Mutating a nanobody against a Coxiellaceae biotin carboxylase domain

The target is the biotin carboxylase N-terminal domain-containing protein from Coxiellaceae.

Target sequence: MFQKLLIANRGEIACRIIKTAKKYGIKTVAVYSSIDQESRHVKLADESFFIGSPPPAKSYLNREKIIDVALEAKVQAIHPGYGFLAEDAKFASLCQQKKMIFIGPPSGY

Starting nanobody, numbered sequentially along its chain: QVQLQESGGGLVQAGGSLRLSCAASGTIYSINVMGWYRQAPGKEREFVATISNTGIINYADSVKGRFTISRDNAKNTVYLQMNSLKPEDTAVYYCAVFGLLSYRDAEIHLYWGQGTQVTVSS

Computed backbone of the complex, before any changes:
């Protein structure tokens, strides 16, 4: 199984993903906007990376920044949670292009 | 939940081939990764190969060039073609499935098959 997972989300959903990943021995990488630096999901994760200012378009919806962080952190998979990039076909395609496993809806949804 | 049905194990002479299959069924939102692990007597379970729903493949170094993983997304089935088998490949082979039960839950779930015995005689 892959060894490191980036969680491309925040809040309670990110915390649930992190806790489950740790149960399976998967290292976790959190991302955060400037207003989320002290959030619980950041504190729970094994690593964390700043991704931008609070507007989602500048942070949690910034496909290229999240991919850049995933490459820097050397993750094998990205879990978007729900909302944000979870249903974003362009992001799913970008993950495939970069050989990153996308933990989200099947292709064609 | 998810049920895994493995098949294709057996006894084979060194240098021979076997093809394992594992079909996943049950209630699941997405199956993101399928794969194979193995456990020889007295050893820890070790990674063999994984394949994602978009075709991203990983192999353990010990099987590269001899084993080929593939999957049929329509059937939720993963295959392991094992060629040039060695006595060291003798183990119980476990199917593994990694995925999501629901969109909103987003919890990661790992399921294991019961295992199928592969015995390679020298």
């Amino acid at each position: 199984m892959f060894q490191k997972l980036l969680i491309a989300n925040r809040g309670e959903i990110a915390c649930r993903i992190i806790k489950t990943a740790k149960k399976y021995g998967i290292k976790t990488v959190a991302v955060y906007s400037s207003i989320d630096q002290e959030s619980r999901h950041v504190k729970l994760a094994d690593e964390s990376f700043f991704i931008g200012s609070p507007p989602p378009a500048k942070s949690y919806l910034n496909r290229e920044k999240i991919i850049d962080v995933a490459l820097e952190a050397k993750v094998q998979a990205i879990h978007p949670g729900y909302g944000f990039l979870a249903e974003d076909a362009k992001f799913a395609s970008l993950c495939q292009q970069k050989k990153m496993i996308f933990i989200g809806p099947p292709s064609g949804y | 939940q998810v049920q895994l049905q493995e098949s294709g194990g057996g006894l084979v002479q060194a240098g021979g081939s076997l093809r394992l299959s594992c079909a996943a069924s049950g209630t699941i939102y997405s199956i993101n990764v399928m794969g194979w692990y193995r456990q020889a007597p007295g050893k820890e379970r070790e990674f063999v190969a994984t394949i994602s729903n978009t075709g991203i493949i990983n192999y353990a170094d010990s099987v590269k060039g001899r084993f080929t993983i593939s999957r049929d997304n329509a059937k939720n089935t993963v295959y392991l073609q094992m060629n040039s088998l060695k006595p060291e490949d003798t183990a119980v082979y476990y199917c593994a499935v990694f995925g999501l039960l629901s969109y909103r839950d987003a919890e990661i779930h790992l399921y294991w098959g019961q295992g199928t015995q592969v015995t390679v005689s020298s």

All structures and binding outcomes here are computed predictions, not measurements.

Step 1. The first mutation is serine 52 to leucine, in the binder's CDR2, where the serine rests against target Ile101. Relative to the starting design, our baseline, this makes the nanobody a far poorer predicted binder. The variant cannot be placed on the target with confidence, so there are no new contacts to read. Leucine may be too bulky here, and we keep the serine.

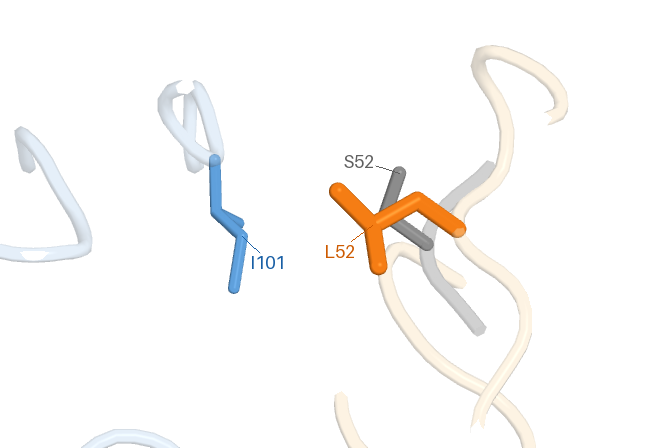
Serine 52 to leucine beside target Ile101, with the old side chain in gray, the new one in orange and target residues in blue. In every panel, a dashed line is a polar contact in that particular model; a bond that most other predictions lack is treated as absent in the text.

Step 2. Next comes aspartate 105 to serine, in CDR3. The aspartate forms a salt bridge and a backbone hydrogen bond with target Arg16. In predicted binding, the advantage goes to the variant, which becomes the baseline. Serine gives up the salt bridge but keeps the backbone bond. Perhaps the charge pair does not repay the cost of stripping water from the aspartate, though the contacts alone do not explain the gain.

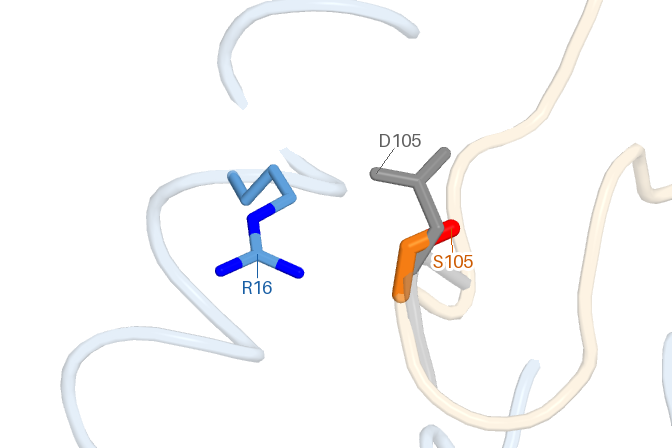
Aspartate 105 to serine, with target Arg16.

Step 3. We return to the binder residue lying against target Ile101 and change serine 52 to asparagine. This is likely to be highly detrimental to binding, and the baseline stands. Asparagine still touches Ile101, but binder Ile56 loses target Met100 and binder Ile108 loses target Ala21. With both a hydrophobic and a polar replacement faring badly, size looks like the constraint.

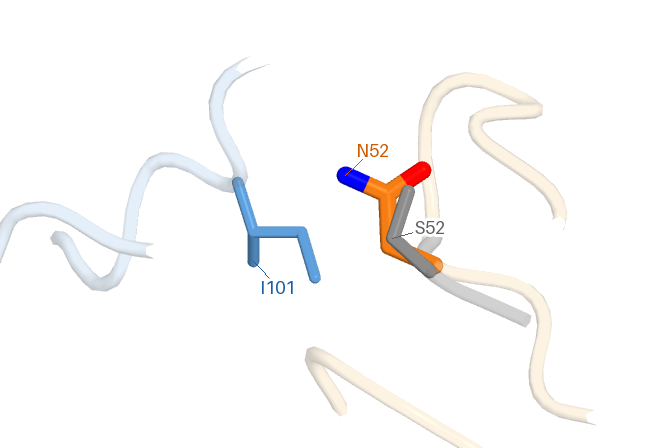
Serine 52 to asparagine, with target Ile101.

Step 4. The mutation is leucine 110 to phenylalanine, in CDR3, where the leucine packs against target Tyr24. The modeled complex suggests that it loosens binding, so leucine stays. Phenylalanine retains Tyr24 and also reaches target Met1. The added contact is evidently no guarantee of a better fit, and a rigid ring may settle here less easily than a branched chain.

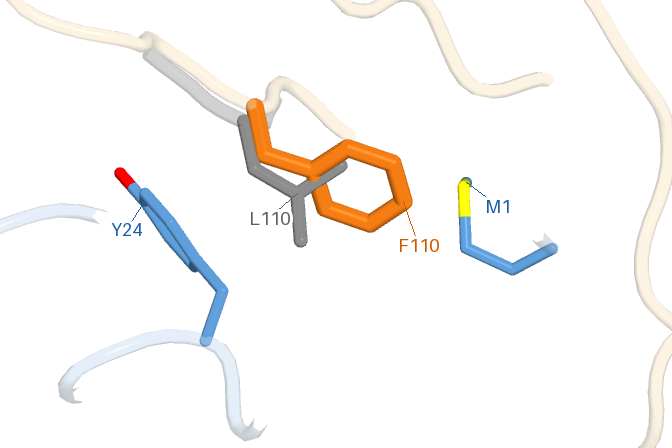
Leucine 110 to phenylalanine, with target Met1 and Tyr24.

Step 5. In CDR1 we try valine 33 to threonine. The valine touches target Met1, Phe2 and Ile101. The variant is predicted to roughly preserve affinity and is not adopted. Threonine holds on to Met1 only, while binder Asn32 loses its packing with target Ile103 and binder Ile56 gains target Gln96. The similar shapes of valine and threonine may be why a hydroxyl is tolerated.

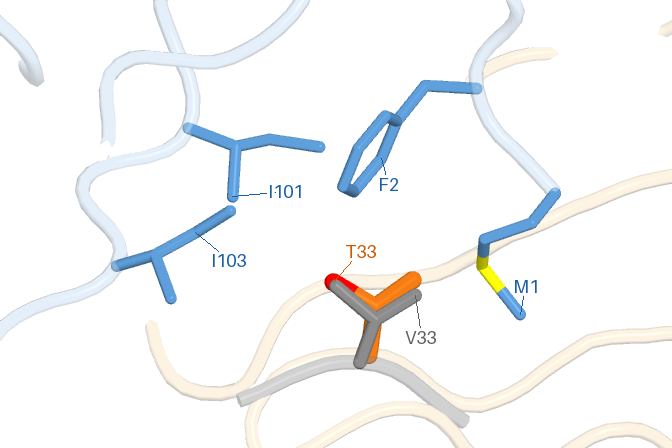
Valine 33 to threonine, with target Met1, Phe2, Ile101 and Ile103.

Step 6. Now we change phenylalanine 98 to tyrosine, at the base of CDR3, where the ring sits against target Met1, Phe2 and Ile103. This makes the nanobody a much poorer predicted binder than the baseline, and it is set aside. Tyrosine keeps those partners and adds target Ile26. All are hydrophobic, so the likely problem is a hydroxyl crowded into a patch that offers it no hydrogen bond.

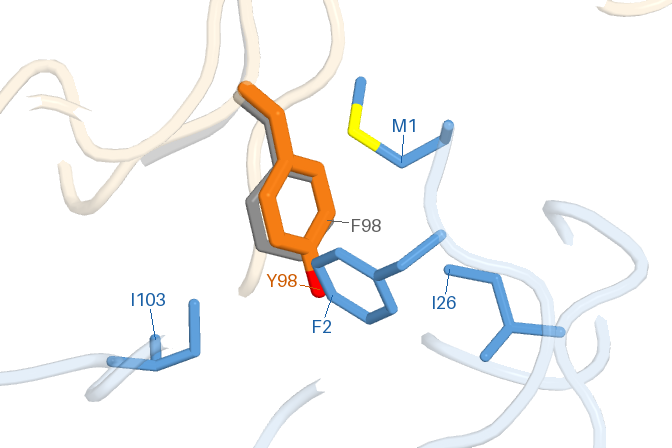
Phenylalanine 98 to tyrosine, with target Met1, Phe2, Ile26 and Ile103.

Step 7. The mutation is alanine 106 to glycine, in CDR3. The alanine packs against target Ile13, Ile17 and Gly81, and its backbone hydrogen-bonds to target His79. The predicted advantage lies with the variant, so Gly106 joins Ser105 in the baseline. The methyl group's packing disappears, the backbone bond survives, and binder Glu107 now touches target Thr20. Glycine allows backbone angles that other residues resist, which may let the loop settle more comfortably.

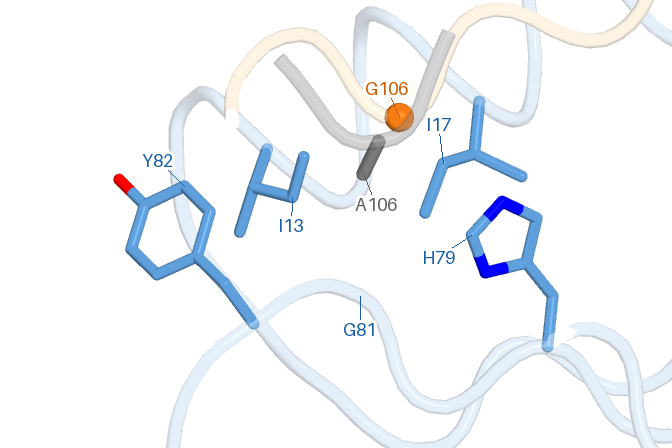
Alanine 106 to glycine, with target Ile13, Ile17, His79, Gly81 and Tyr82.

Step 8. Back in CDR1, we try tyrosine 29 to phenylalanine. The tyrosine lies against target Pro105 and Pro106. The mutation is likely to be about neutral for binding, and the baseline is unchanged. Phenylalanine keeps the prolines and also touches target Tyr109. Aromatic faces pack well on proline rings, so the ring probably does the work and the hydroxyl is dispensable.

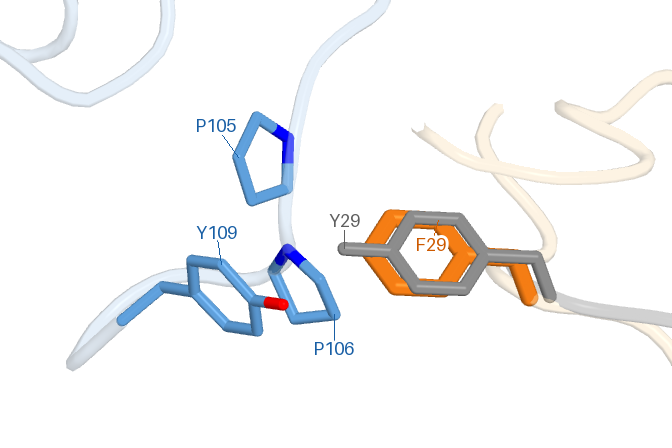
Tyrosine 29 to phenylalanine, with target Pro105, Pro106 and Tyr109.

Step 9. We revisit phenylalanine 98 to tyrosine, now with Gly106 in the binder. Here the phenylalanine contacts target Met1, Phe2, Ile26 and Ile103. The model suggests looser binding than the baseline, so tyrosine is again left out. It loses Ile26, and binder Ile108 loses its packing with target Thr20, although binder Asn32 gains a hydrogen bond to the backbone of target Gly104. The penalty is milder than in step 6, but still fits a hydroxyl misplaced among hydrophobic groups.

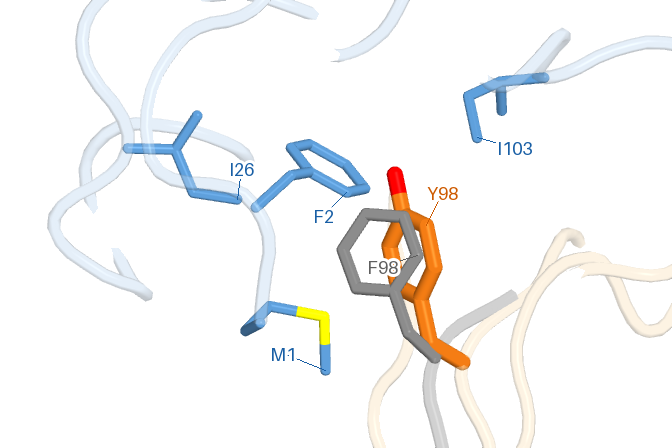
Phenylalanine 98 to tyrosine in the Gly106 background, with target Met1, Phe2, Ile26 and Ile103.

Step 10. Next is serine 105 to arginine, at the binder position whose backbone hydrogen-bonds to target Arg16. The variant is predicted to be roughly affinity-preserving, and serine stays. The backbone bond persists despite the new positive charge near Arg16. Binder Asn32 also gains a bond to target Gly104, and binder Ile108 gains target Tyr24. Taken with step 2, this suggests that position 105 contributes through its backbone and needs no complementary charge.

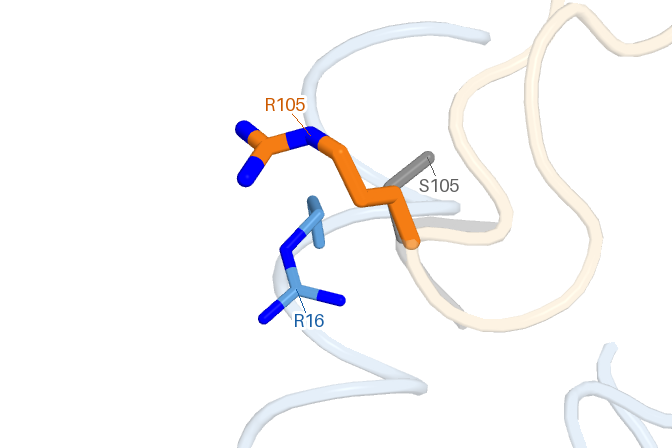
Serine 105 to arginine, with target Arg16.

Step 11. We change leucine 100 to phenylalanine, in CDR3, where the leucine nestles against target His79, Ile103 and Gly104. The result is a far poorer predicted binder, and the baseline holds. The ring keeps the same partners, but CDR1 suffers: binder Tyr29 loses target Pro105, binder Val33 loses target Met1, and binder Asn32 loses its hydrogen bond to the backbone of target Phe102. The larger side chain probably pushes the neighboring loop out of position.

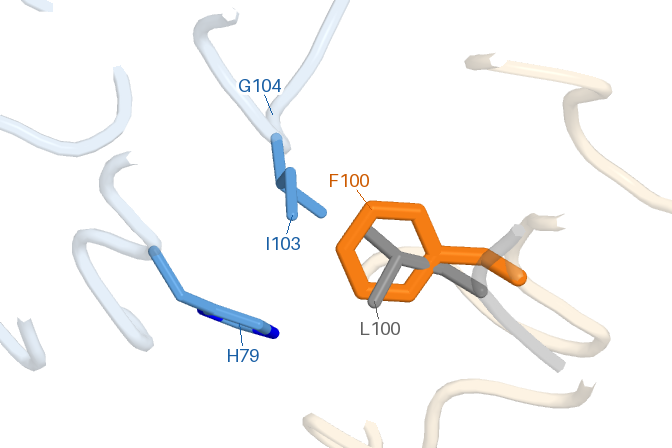
Leucine 100 to phenylalanine, with target His79, Ile103 and Gly104.

Step 12. The mutation is isoleucine 108 to alanine, in CDR3. The isoleucine touches Thr20 and Ala21 on a target helix, and its backbone hydrogen-bonds to Thr20. Predicted binding is essentially a tie, so isoleucine remains. Alanine only grazes target Thr20, Tyr24 and Ile103. Since so much trimming costs so little, this side chain seems not to be a major anchor.

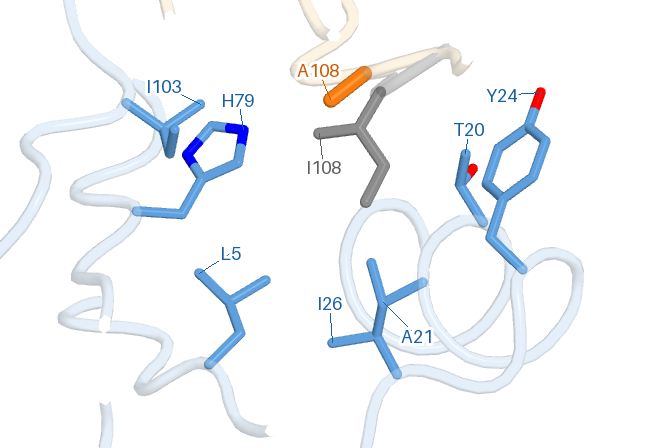
Isoleucine 108 to alanine, with target Leu5, Thr20, Ala21, Tyr24, Ile26, His79 and Ile103.

Step 13. Also in CDR3, we try arginine 104 to alanine. The arginine's contact is a backbone hydrogen bond with target Arg16. This mutation is likely to be about neutral for binding and is not carried forward. Alanine just brushes target Ile13, Arg16 and Tyr82. Neither the long charged side chain nor that bond appears essential, perhaps because neighboring residues hold the loop in place.

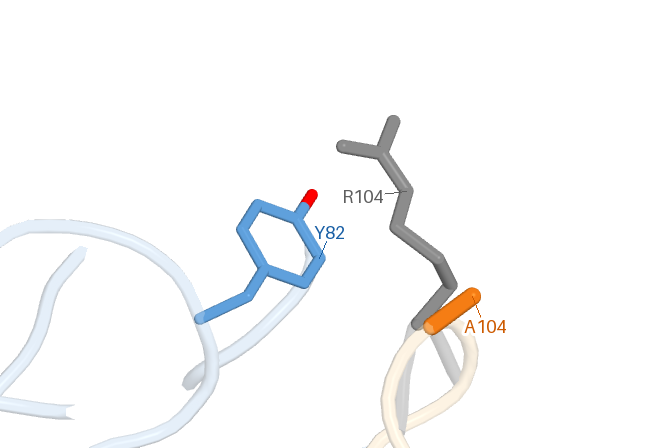
Arginine 104 to alanine, with target Tyr82.

Step 14. Now comes phenylalanine 98 to leucine, replacing the binder ring that sits among target Met1, Phe2, Ile26 and Ile103. The modeled complex suggests tighter binding, and Leu98 enters the baseline. Leucine touches only Met1 and Phe2. Nearby, binder Asn32 gains a hydrogen bond to the backbone of target Gly104 and binder Val33 reaches target Phe2, while binder Ile108 trades packing on target Thr20 for Tyr24. A smaller hydrophobic residue may let the surfaces close together, which also fits the results for the larger, more polar tyrosine.

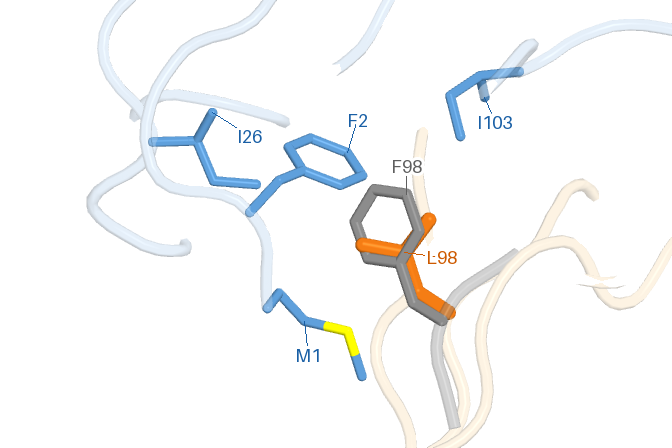
Phenylalanine 98 to leucine, with target Met1, Phe2, Ile26 and Ile103.

Step 15. With Leu98 in the binder, we retest leucine 110 to phenylalanine. This leucine now packs against target Met1 and Tyr24 and makes a backbone hydrogen bond to Tyr24. The variant is predicted to lower affinity, and we keep leucine. Phenylalanine retains the packing but loses the bond, and binder Ile108 loses Tyr24. As in step 4, the ring seems an awkward shape for this spot.

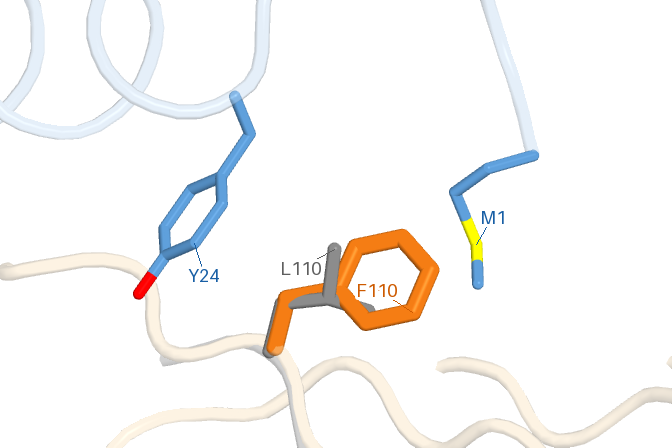
Leucine 110 to phenylalanine in the Leu98 background, with target Met1 and Tyr24.

Step 16. In CDR2 we change isoleucine 56 to asparagine. The isoleucine spreads across target Gln96, Lys99, Met100 and Ile101. The nanobody becomes a poorer predicted binder, so the baseline stays. Asparagine exchanges all that packing for a hydrogen bond to the backbone of Lys99, and binder Thr54 loses a hydrogen bond to Gln96. A bond that water could equally supply is probably poor compensation for lost hydrophobic contact.

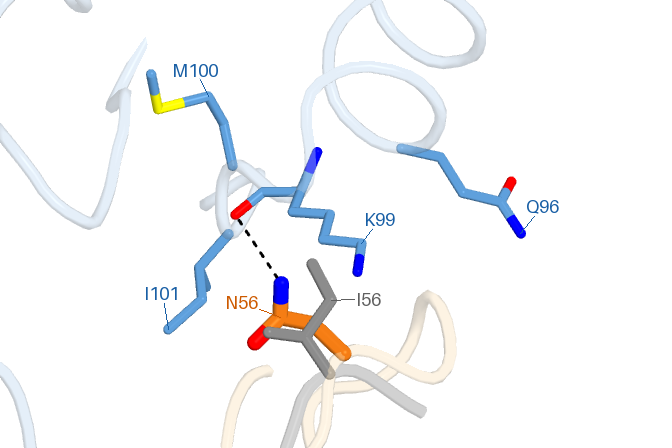
Isoleucine 56 to asparagine, with target Gln96, Lys99, Met100 and Ile101.

Step 17. The mutation is isoleucine 108 to histidine. The binder's isoleucine now touches target Ala21, Tyr24 and His79, with a backbone hydrogen bond to target Thr20. The predicted advantage goes to the baseline by a wide margin, and histidine is dropped. It packs against target Ile17, Thr20, Tyr24 and His79 but loses the backbone bond. Binder Arg104 also loses target Arg16 and Tyr82, and binder Glu107 loses Thr20. Given that alanine is tolerated, a bulky polar ring probably displaces this stretch of CDR3.

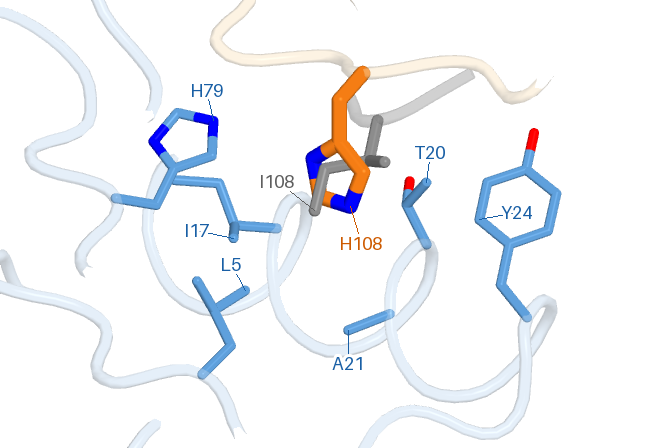
Isoleucine 108 to histidine, with target Leu5, Ile17, Thr20, Ala21, Tyr24 and His79.

The best design overall comes from step 14 and combines aspartate 105 to serine, alanine 106 to glycine and phenylalanine 98 to leucine. It is predicted to bind far better than the starting nanobody, with a confidently modeled interface.

Final sequence: QVQLQESGGGLVQAGGSLRLSCAASGTIYSINVMGWYRQAPGKEREFVATISNTGIINYADSVKGRFTISRDNAKNTVYLQMNSLKPEDTAVYYCAVLGLLSYRSGEIHLYWGQGTQVTVSS

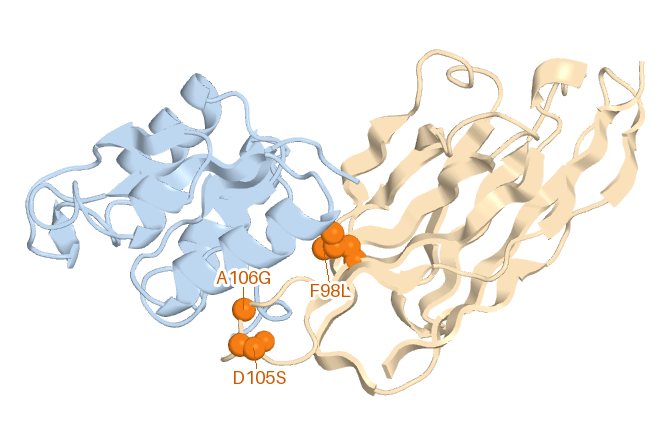
The whole final complex, with the target in pale blue, the binder in pale orange and the side chains that differ from the start as orange spheres.

For this target, the predictions favor compact hydrophobic side chains at the center of the interface: binder Leu98 against target Met1 and Phe2, Leu100 against target His79, Ile103 and Gly104, and Leu110 against target Met1 and Tyr24. In CDR2, they favor a small serine at 52 and a hydrophobic isoleucine at 56, both facing target Ile101. Along CDR3, they favor backbone hydrogen bonds from binder Ser105 and Gly106 to target Arg16 and His79, with no need for a salt bridge.

Binder Asn32 hydrogen-bonds to the target backbone at Phe102 and Gly104, and binder Tyr103 to target Gly83 and Glu87, but neither is mutated, so their importance is untested. Binder position 29 accepts either tyrosine or phenylalanine, 33 accepts threonine, and 104 and 108 each accept alanine. The predictions disfavor aromatic rings at 98, 100 and 110, histidine at 108, larger residues at 52 and asparagine at 56. On this surface, a side chain that leaves its neighbors room tends to fare better than one that simply touches more of the target.